Researcher: This site on a Cro/Cl family transcriptional regulator from Pseudomonadota mixes exposed hydrophobic groups with backbone, amides and charged side chains. An antibody must cover the former while satisfying the latter.

The target is: MRSSLEAISEACRIVGGQAALSRNLGISSPTVNQWTTGIRQIPAERCPAIEKATGGAVTCEELRPDIDWAYLRGAAMRKLNVTASNL

The starting Fv is: VH: QVQLVQSGAEVKKPGASVKVSCKAFGYTKTFLVIHWVRQAPGQGLEWVGWINLYSGVTRYAQKFQGRVTMTRDTSISTAYMELSRLRSDDTAVYYCARPSSLADTPLHSWGQGTMVTVSS VL: DIQMTQSPSSVSASVGDRVTIACQASQYIEDFLNWYQQRPGKAPQLLIYAATSKQSGVPSRFSGSGSGTDFTLTINSLQPEDFATYYCQQIYGSTSTFGGGTKLEIK

Folding the sequences together gives this model.
Amino acid sequence: MRSSLEAISEACRIVGGQAALSRNLGISSPTVNQWTTGIRQIPAERCPAIEKATGGAVTCEELRPDIDWAYLRGAAMRKLNVTASNL
Amino acid sequence: QVQLVQSGAEVKKPGASVKVSCKAFGYTKTFLVIHWVRQAPGQGLEWVGWINLYSGVTRYAQKFQGRVTMTRDTSISTAYMELSRLRSDDTAVYYCARPSSLADTPLHSWGQGTMVTVSS
Amino acid sequence: DIQMTQSPSSVSASVGDRVTIACQASQYIEDFLNWYQQRPGKAPQLLIYAATSKQSGVPSRFSGSGSGTDFTLTINSLQPEDFATYYCQQIYGSTSTFGGGTKLEIK
């Protein structure tokens, strides 16, 4: 839907600004600024924490649309189904 | 690795504009930021700005605000830098450069440079 | 824009010498500082990123140190190929600035 840059900017707005997001993530404020301007790509491993910080209002799929989040989300379900079958 | 190939040398008169291109070959999946850096003969490196090729977002050094315009064509993975109202002290080699890591900012890869000569 | 002051502007040294090059930022930039080497007629090459981290393939004689506003590039036991110009670069936030450069000359 919205672009990756719009998504990260909205995440900052929801949590109370770039400094608030940086404190939430335990990283330096200029790193968050770099994500919002697009000089630096958002690391995939940060996306779940950003989604959680926004209460789900900004999603991993929006932050990094190039990653197959549907497959990653389904992997946990597949593991549960395999475990249940083995019992 | 991504290779950056720039357009050829240009000779311009004062008051004209120049547009230099930088084509990225190789890895072009989703995120590409191109920086422009110039170097006058015998002088140091001077950062001009950057463009994100997929978003079109730009940032310029304060010195170049109002004279530089960076654009891109995503269909051919090419960045452009246009400098207007040229003066003799704009004579320089203009480099494009990029990080190799998508989540990084150091400039790992550099184009070959484009000589722009501004003379009467 | 953040100003980067690099010193000295030039240095004359011999093979085997130890050389230090300083770079000072006009404000706190944490470790958002890179060092580049430029040989005559060539594009710059990345040596050090994040103030202290060596780029792949960079010889062990190169090291970076510092954080905040004061940074140093050290070259131990100079080799003939090290005679070049060296630049620091800050990239704190969304804009960047290079230092004025240090030309390292033989003899």

Modeller: The structures come from models, and every effect on binding is computed from them rather than measured. Numbering is sequential along each chain, and binder residues carry VH or VL. At the start, VH surrounds the target's T37 to Q41 stretch, while VL reaches the helix bearing target P30 and Q34. Each mutant is made from, and compared with, the incumbent, the best design so far.

Researcher: What does VH D104→L do in CDR-H3?

Modeller: It is predicted to bind far worse. The aspartate only grazes target I39 and R40, yet the mutant cannot be placed reliably. Such slight contacts do not explain the loss.

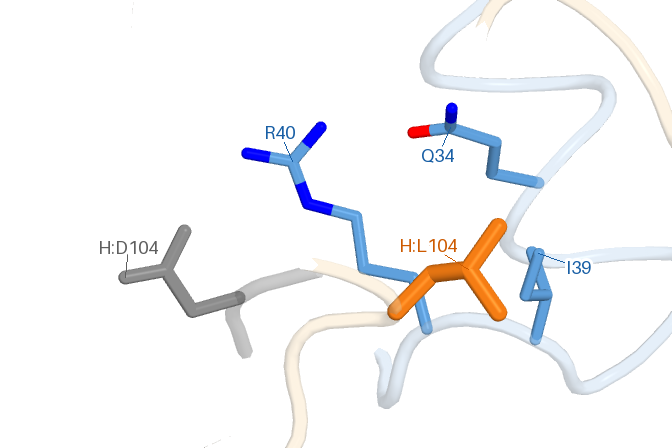
VH D104→L is overlaid on the incumbent's pose, with the old side chain gray, the new one orange, and target Q34, I39 and R40 blue. Only one of the repeated predictions is pictured each time, with dashes for its possible hydrogen bonds; the description keeps to bonds found in a majority of the models.

Researcher: And VH D104→S with VL S94→K?

Modeller: Predicted affinity is far lower. VL S94 in CDR-L3 rests against target T37, where a long, charged lysine may fit poorly. The mutant's geometry is uncertain, though, and this pair cannot apportion blame.

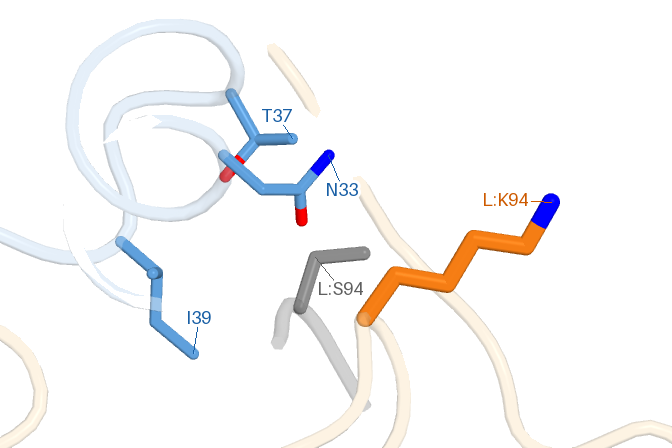
VL S94→K is overlaid on the incumbent's pose near target N33, T37 and I39.

Researcher: What about VL Y92→T, also in CDR-L3?

Modeller: It is a much poorer predicted binder, with no dependable placement. The tyrosine lies against target P30. Aromatic rings pair well with proline, and threonine is probably too small to cover it.

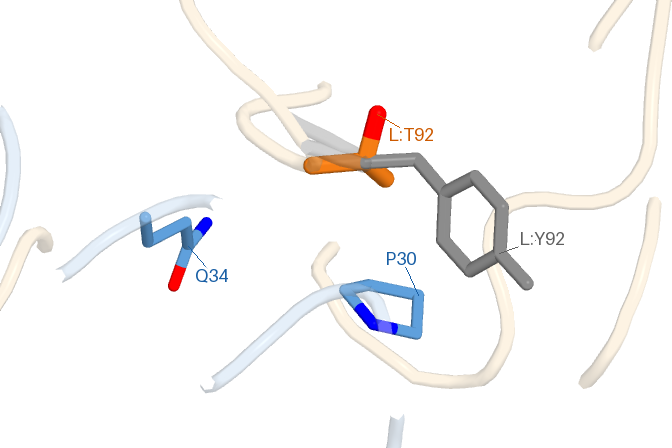
VL Y92→T is shown with target P30 and Q34.

Researcher: How does VH W50→N fare in CDR-H2?

Modeller: It is expected to hurt greatly. The tryptophan spans target T37, G38 and I39, where glycine lets a flat ring approach the backbone. The new contacts are unresolved, but asparagine presumably cannot replace that surface.

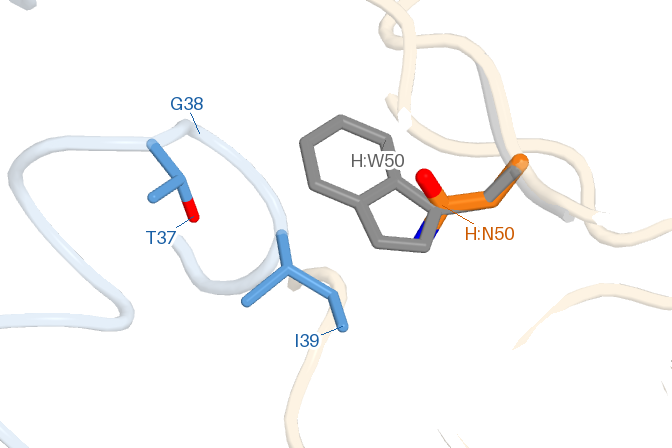
VH W50→N is superimposed on the incumbent's pose beside target T37, G38 and I39.

Researcher: What happens with VH D104→S alone?

Modeller: It is predicted to bind far worse, so the earlier pair's loss needs no contribution from lysine. No clear pose emerges. Since a small polar residue fails as leucine does, the aspartate may support the loop's shape or complement the charge of target R40.

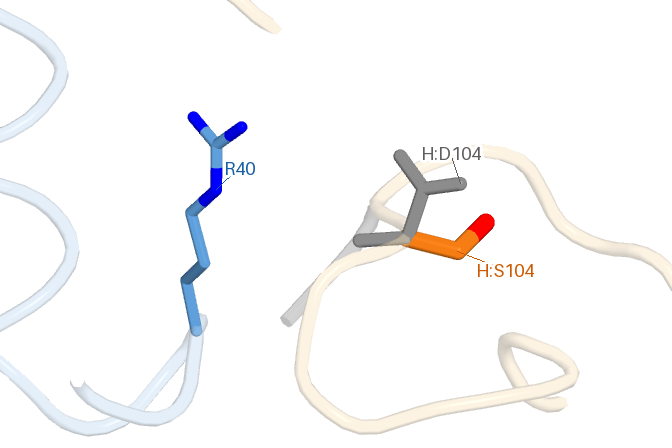
VH D104→S is set on the incumbent's pose beside target R40.

Researcher: Take VH F31→D in CDR-H1 with VH V57→S in CDR-H2.

Modeller: The pair is computed to be strongly unfavorable, and the mutant's placement is uncertain. The phenylalanine covers target G38, R40 and Q41, while the valine skims target L5 and T37. Losing the ring seems the larger cost, but the edits are not separated.

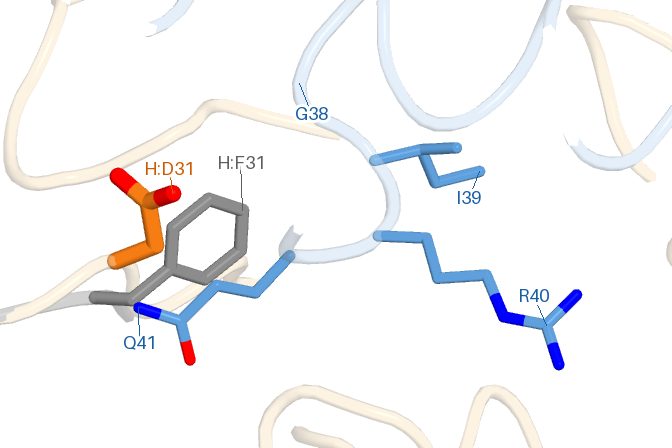
VH F31→D is overlaid on the incumbent's pose along target G38 to Q41.

Researcher: And VH W50→G with VH R59→K?

Modeller: Predicted affinity is much lower, with no trustworthy pose. Both original residues contact target T37. Lysine keeps the charge, whereas glycine removes the whole indole, which is the likelier cause given the asparagine mutant.

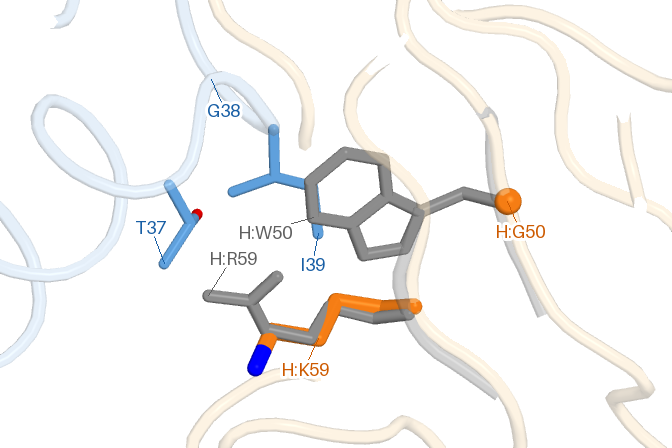
VH W50→G and R59→K are laid on the incumbent's pose near target T37, G38 and I39.

Researcher: What of VH D104→R with VL Y92→L?

Modeller: This is a far poorer predicted binder. One edit reverses a charge near target R40, and the other removes the ring on target P30. Either could be responsible, and the new contacts cannot be assigned.

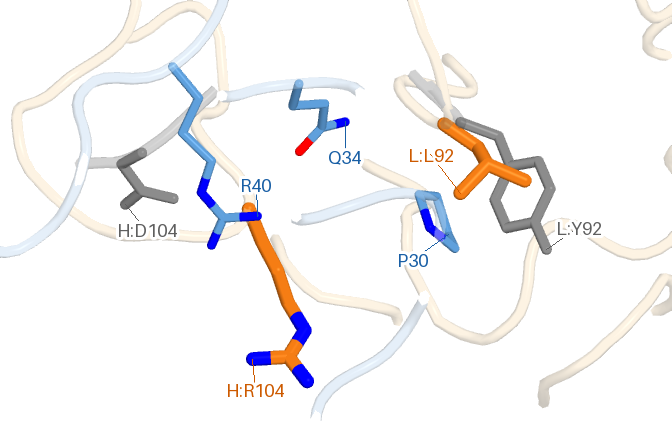
VH D104→R and VL Y92→L are overlaid on the incumbent's pose with target P30, Q34 and R40.

Researcher: How about VH L102→S with VL G93→H?

Modeller: They are expected to hurt badly, and no settled pose results. Both original residues hydrogen-bond through their backbones, VH L102 to target Q41 and VL G93 to target Q34. The leucine also leans on Q41. Histidine might crowd the target helix, but its effect is not isolated.

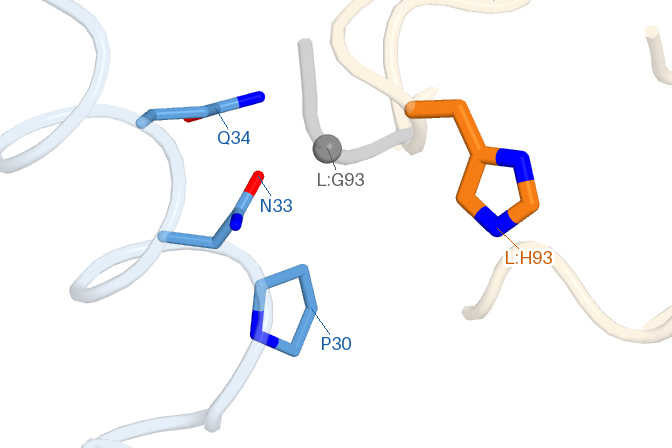
VL G93→H is placed on the incumbent's pose near target P30, N33 and Q34.

Researcher: What does VH S55→M do in CDR-H2?

Modeller: It is predicted to bind better and becomes the incumbent. Serine scarcely reaches target L5, whereas methionine settles against it. A longer, flexible, nonpolar side chain suits that leucine, and the gain apparently outweighs a lost contact between VH F31 and target G38.

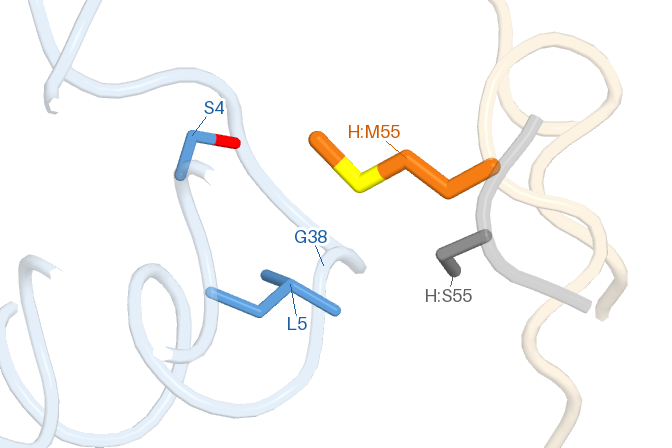
VH S55→M is shown with target S4, L5 and G38.

Researcher: With VH M55 carried forward, what about VH W50→F and VL G93→N?

Modeller: Predicted affinity is lower. Phenylalanine keeps target G38 and I39 but loses T37. The asparagine retains the backbone bond to target Q34 and adds contact with N33. Elsewhere, VL S94 gains hydrogen bonds to target N33 and T37, while VL F32 loses target S28. The added polar contacts may not repay the lost aromatic packing.

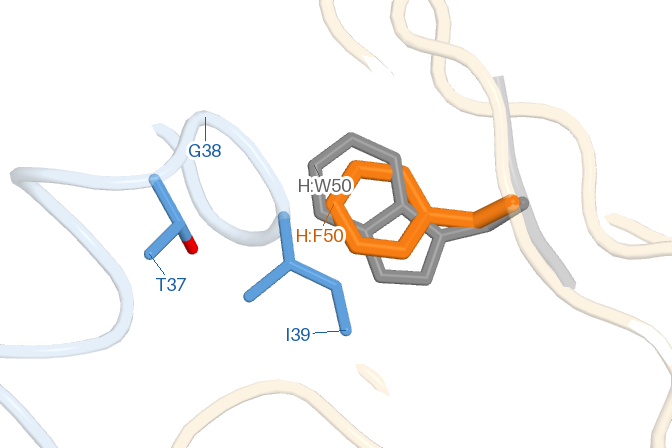
VH W50→F is shown against target T37, G38 and I39.

Researcher: What happens with VH A103→Q in CDR-H3 and VL S94→Y?

Modeller: That pair is computed to be strongly unfavorable, with unresolved contacts. The alanine's backbone hydrogen-bonds to target R40, and the serine meets target T37. Tyrosine may be too bulky there, or glutamine may disturb CDR-H3, but neither effect is isolated.

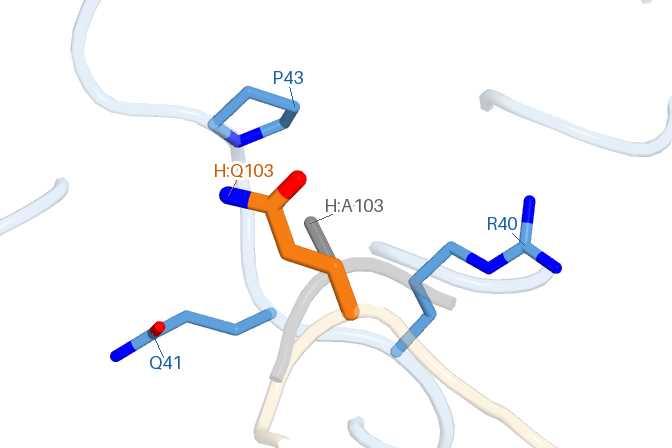
VH A103→Q is shown with target R40, Q41 and P43.

Researcher: And VL F32→E in CDR-L1?

Modeller: It is expected to hurt. Glutamate forms a salt bridge with target R40 but gives up the ring's contacts with target S28 and P30. Pairing charges costs hydration, so the bridge is plausibly worth less than that packing.

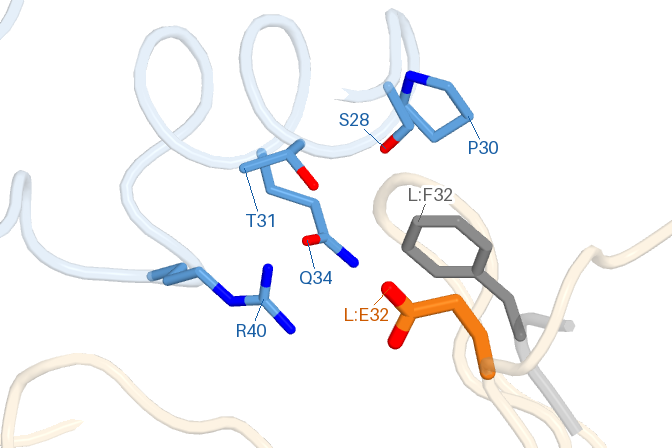
VL F32→E appears with target S28, P30, T31, Q34 and R40.

Researcher: What about VH N52→D with VH V57→Y?

Modeller: The mutant is predicted to bind far worse, with no reliable arrangement. In the incumbent, VH N52 hydrogen-bonds to the backbone of target G38, and VH V57 sits against target L5. Aspartate lacks the amide's donor and tyrosine adds bulk, so either could disturb CDR-H2.

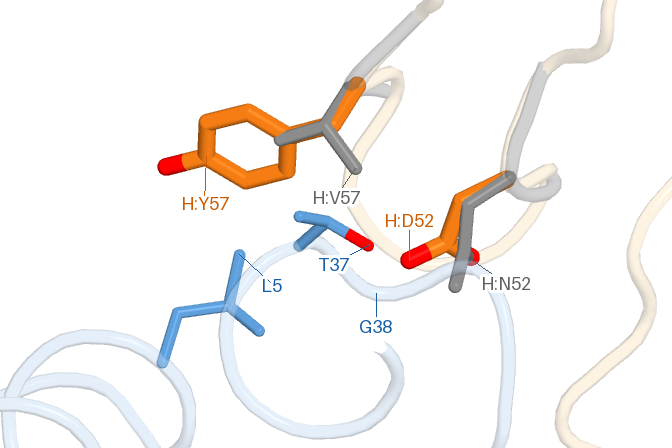
VH V57→Y and N52→D are laid on the incumbent's pose near target L5, T37 and G38.

Researcher: How does VH H35→V fare?

Modeller: It is a much poorer predicted binder. This CDR-H1 histidine helps enclose target I39 alongside VH V33, VH W50 and VL I91. The mutant's pose is unclear, but the shorter valine may leave a gap despite being hydrophobic.

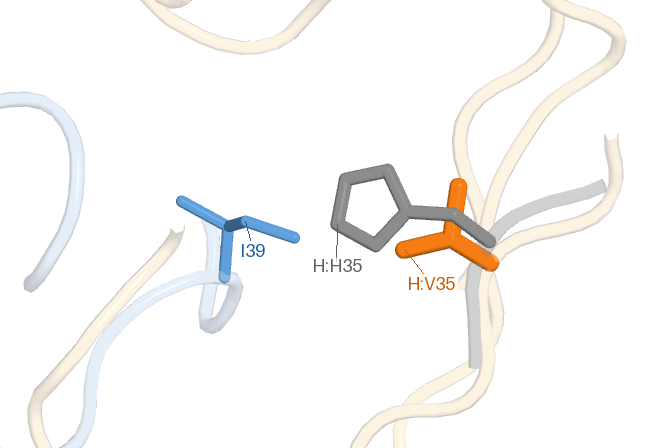
VH H35→V is shown beside target I39.

Researcher: And VH F31→L?

Modeller: Predicted affinity is far lower, and the placement is doubtful. The incumbent's ring lies along target R40 and Q41. Leucine is also nonpolar, which suggests that a flat aromatic face matters here.

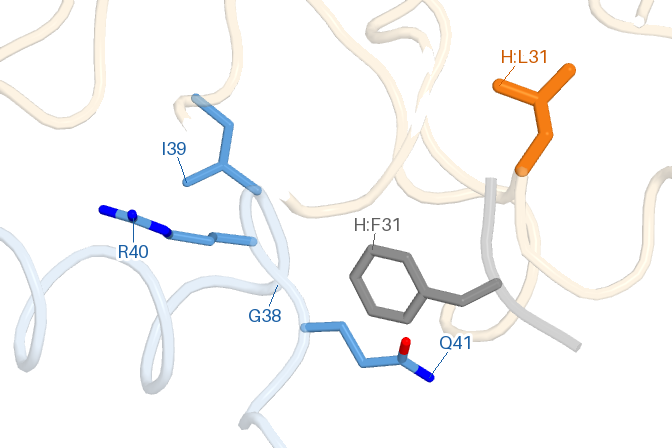
VH F31→L is superimposed on the incumbent's pose along target G38 to Q41.

Researcher: What about VH L102→S with VH A103→E?

Modeller: This is a better predicted binder and the new incumbent. Serine keeps the backbone bond and packing with target Q41 and adds another hydrogen bond to it. Glutamate preserves the backbone bond to target R40, lies against Q41 and P43, and forms a salt bridge with R64, apparently offsetting the nearby negative charge of target E45. VH F31 also regains target G38. Neither edit can take sole credit.

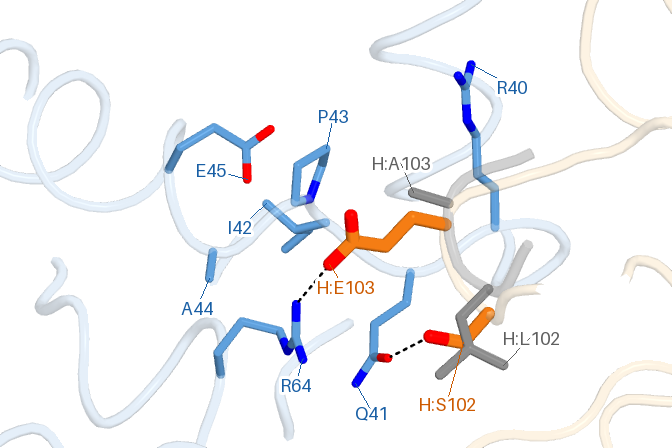
VH A103→E and L102→S are shown with target R40 to E45 and R64.

Researcher: With those carried forward, what does VH F31→N do?

Modeller: It is expected to hurt greatly. Asparagine keeps target Q41 but loses G38 and R40, and VL F32 loses target S28. This again suggests that the ring's broad face is needed.

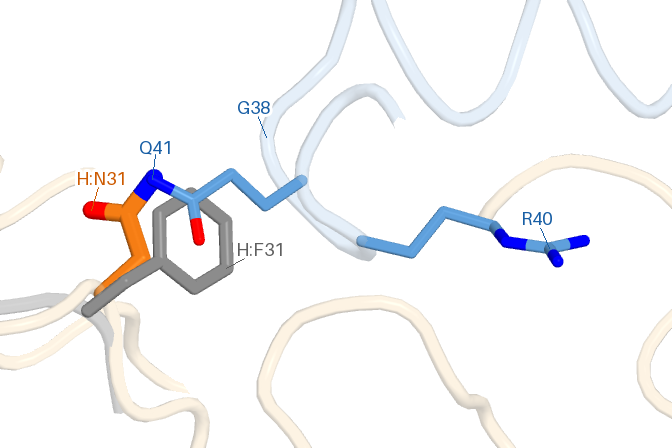
VH F31→N is shown with target G38, R40 and Q41.

Researcher: Which design is best overall?

Modeller: The one carrying VH S55→M, L102→S and A103→E, which is predicted to bind far better than the start and has a confidently modelled interface.

Its sequence is: VH: QVQLVQSGAEVKKPGASVKVSCKAFGYTKTFLVIHWVRQAPGQGLEWVGWINLYMGVTRYAQKFQGRVTMTRDTSISTAYMELSRLRSDDTAVYYCARPSSSEDTPLHSWGQGTMVTVSS VL: DIQMTQSPSSVSASVGDRVTIACQASQYIEDFLNWYQQRPGKAPQLLIYAATSKQSGVPSRFSGSGSGTDFTLTINSLQPEDFATYYCQQIYGSTSTFGGGTKLEIK

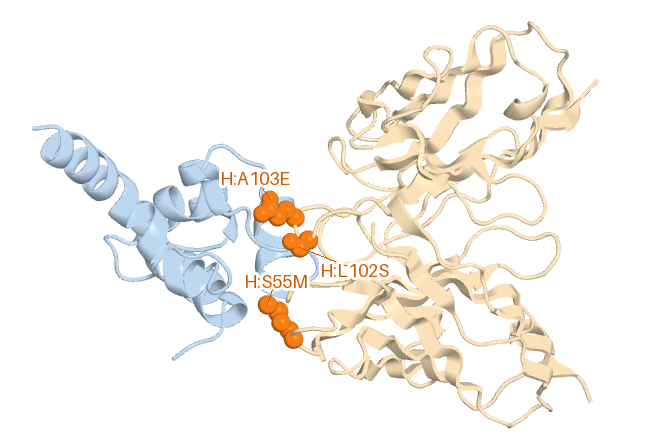
The whole complex has the target pale blue, the binder pale orange, and side chains that differ from the start as orange spheres.

Researcher: What does this target want from a binder?

Modeller: The predictions favor broad rings at the center: VH W50 over target T37 to I39, VH H35 beside target I39, VH F31 along target R40 and Q41, and VL F32 and Y92 on target P30. They favor keeping VH D104 despite its slight contacts. The best design also retains hydrogen bonds from VH N52 to target G38 and from the VL I91 and G93 backbones to target Q34.

At the edges, the predictions favor a long nonpolar side chain at VH 55 for target L5, and VH S102 together with E103 for target Q41 and R64. They argue against shrinking the rings or trading their packing for a salt bridge. Larger residues at VL 93 and 94 also look risky, though that evidence comes only from paired edits.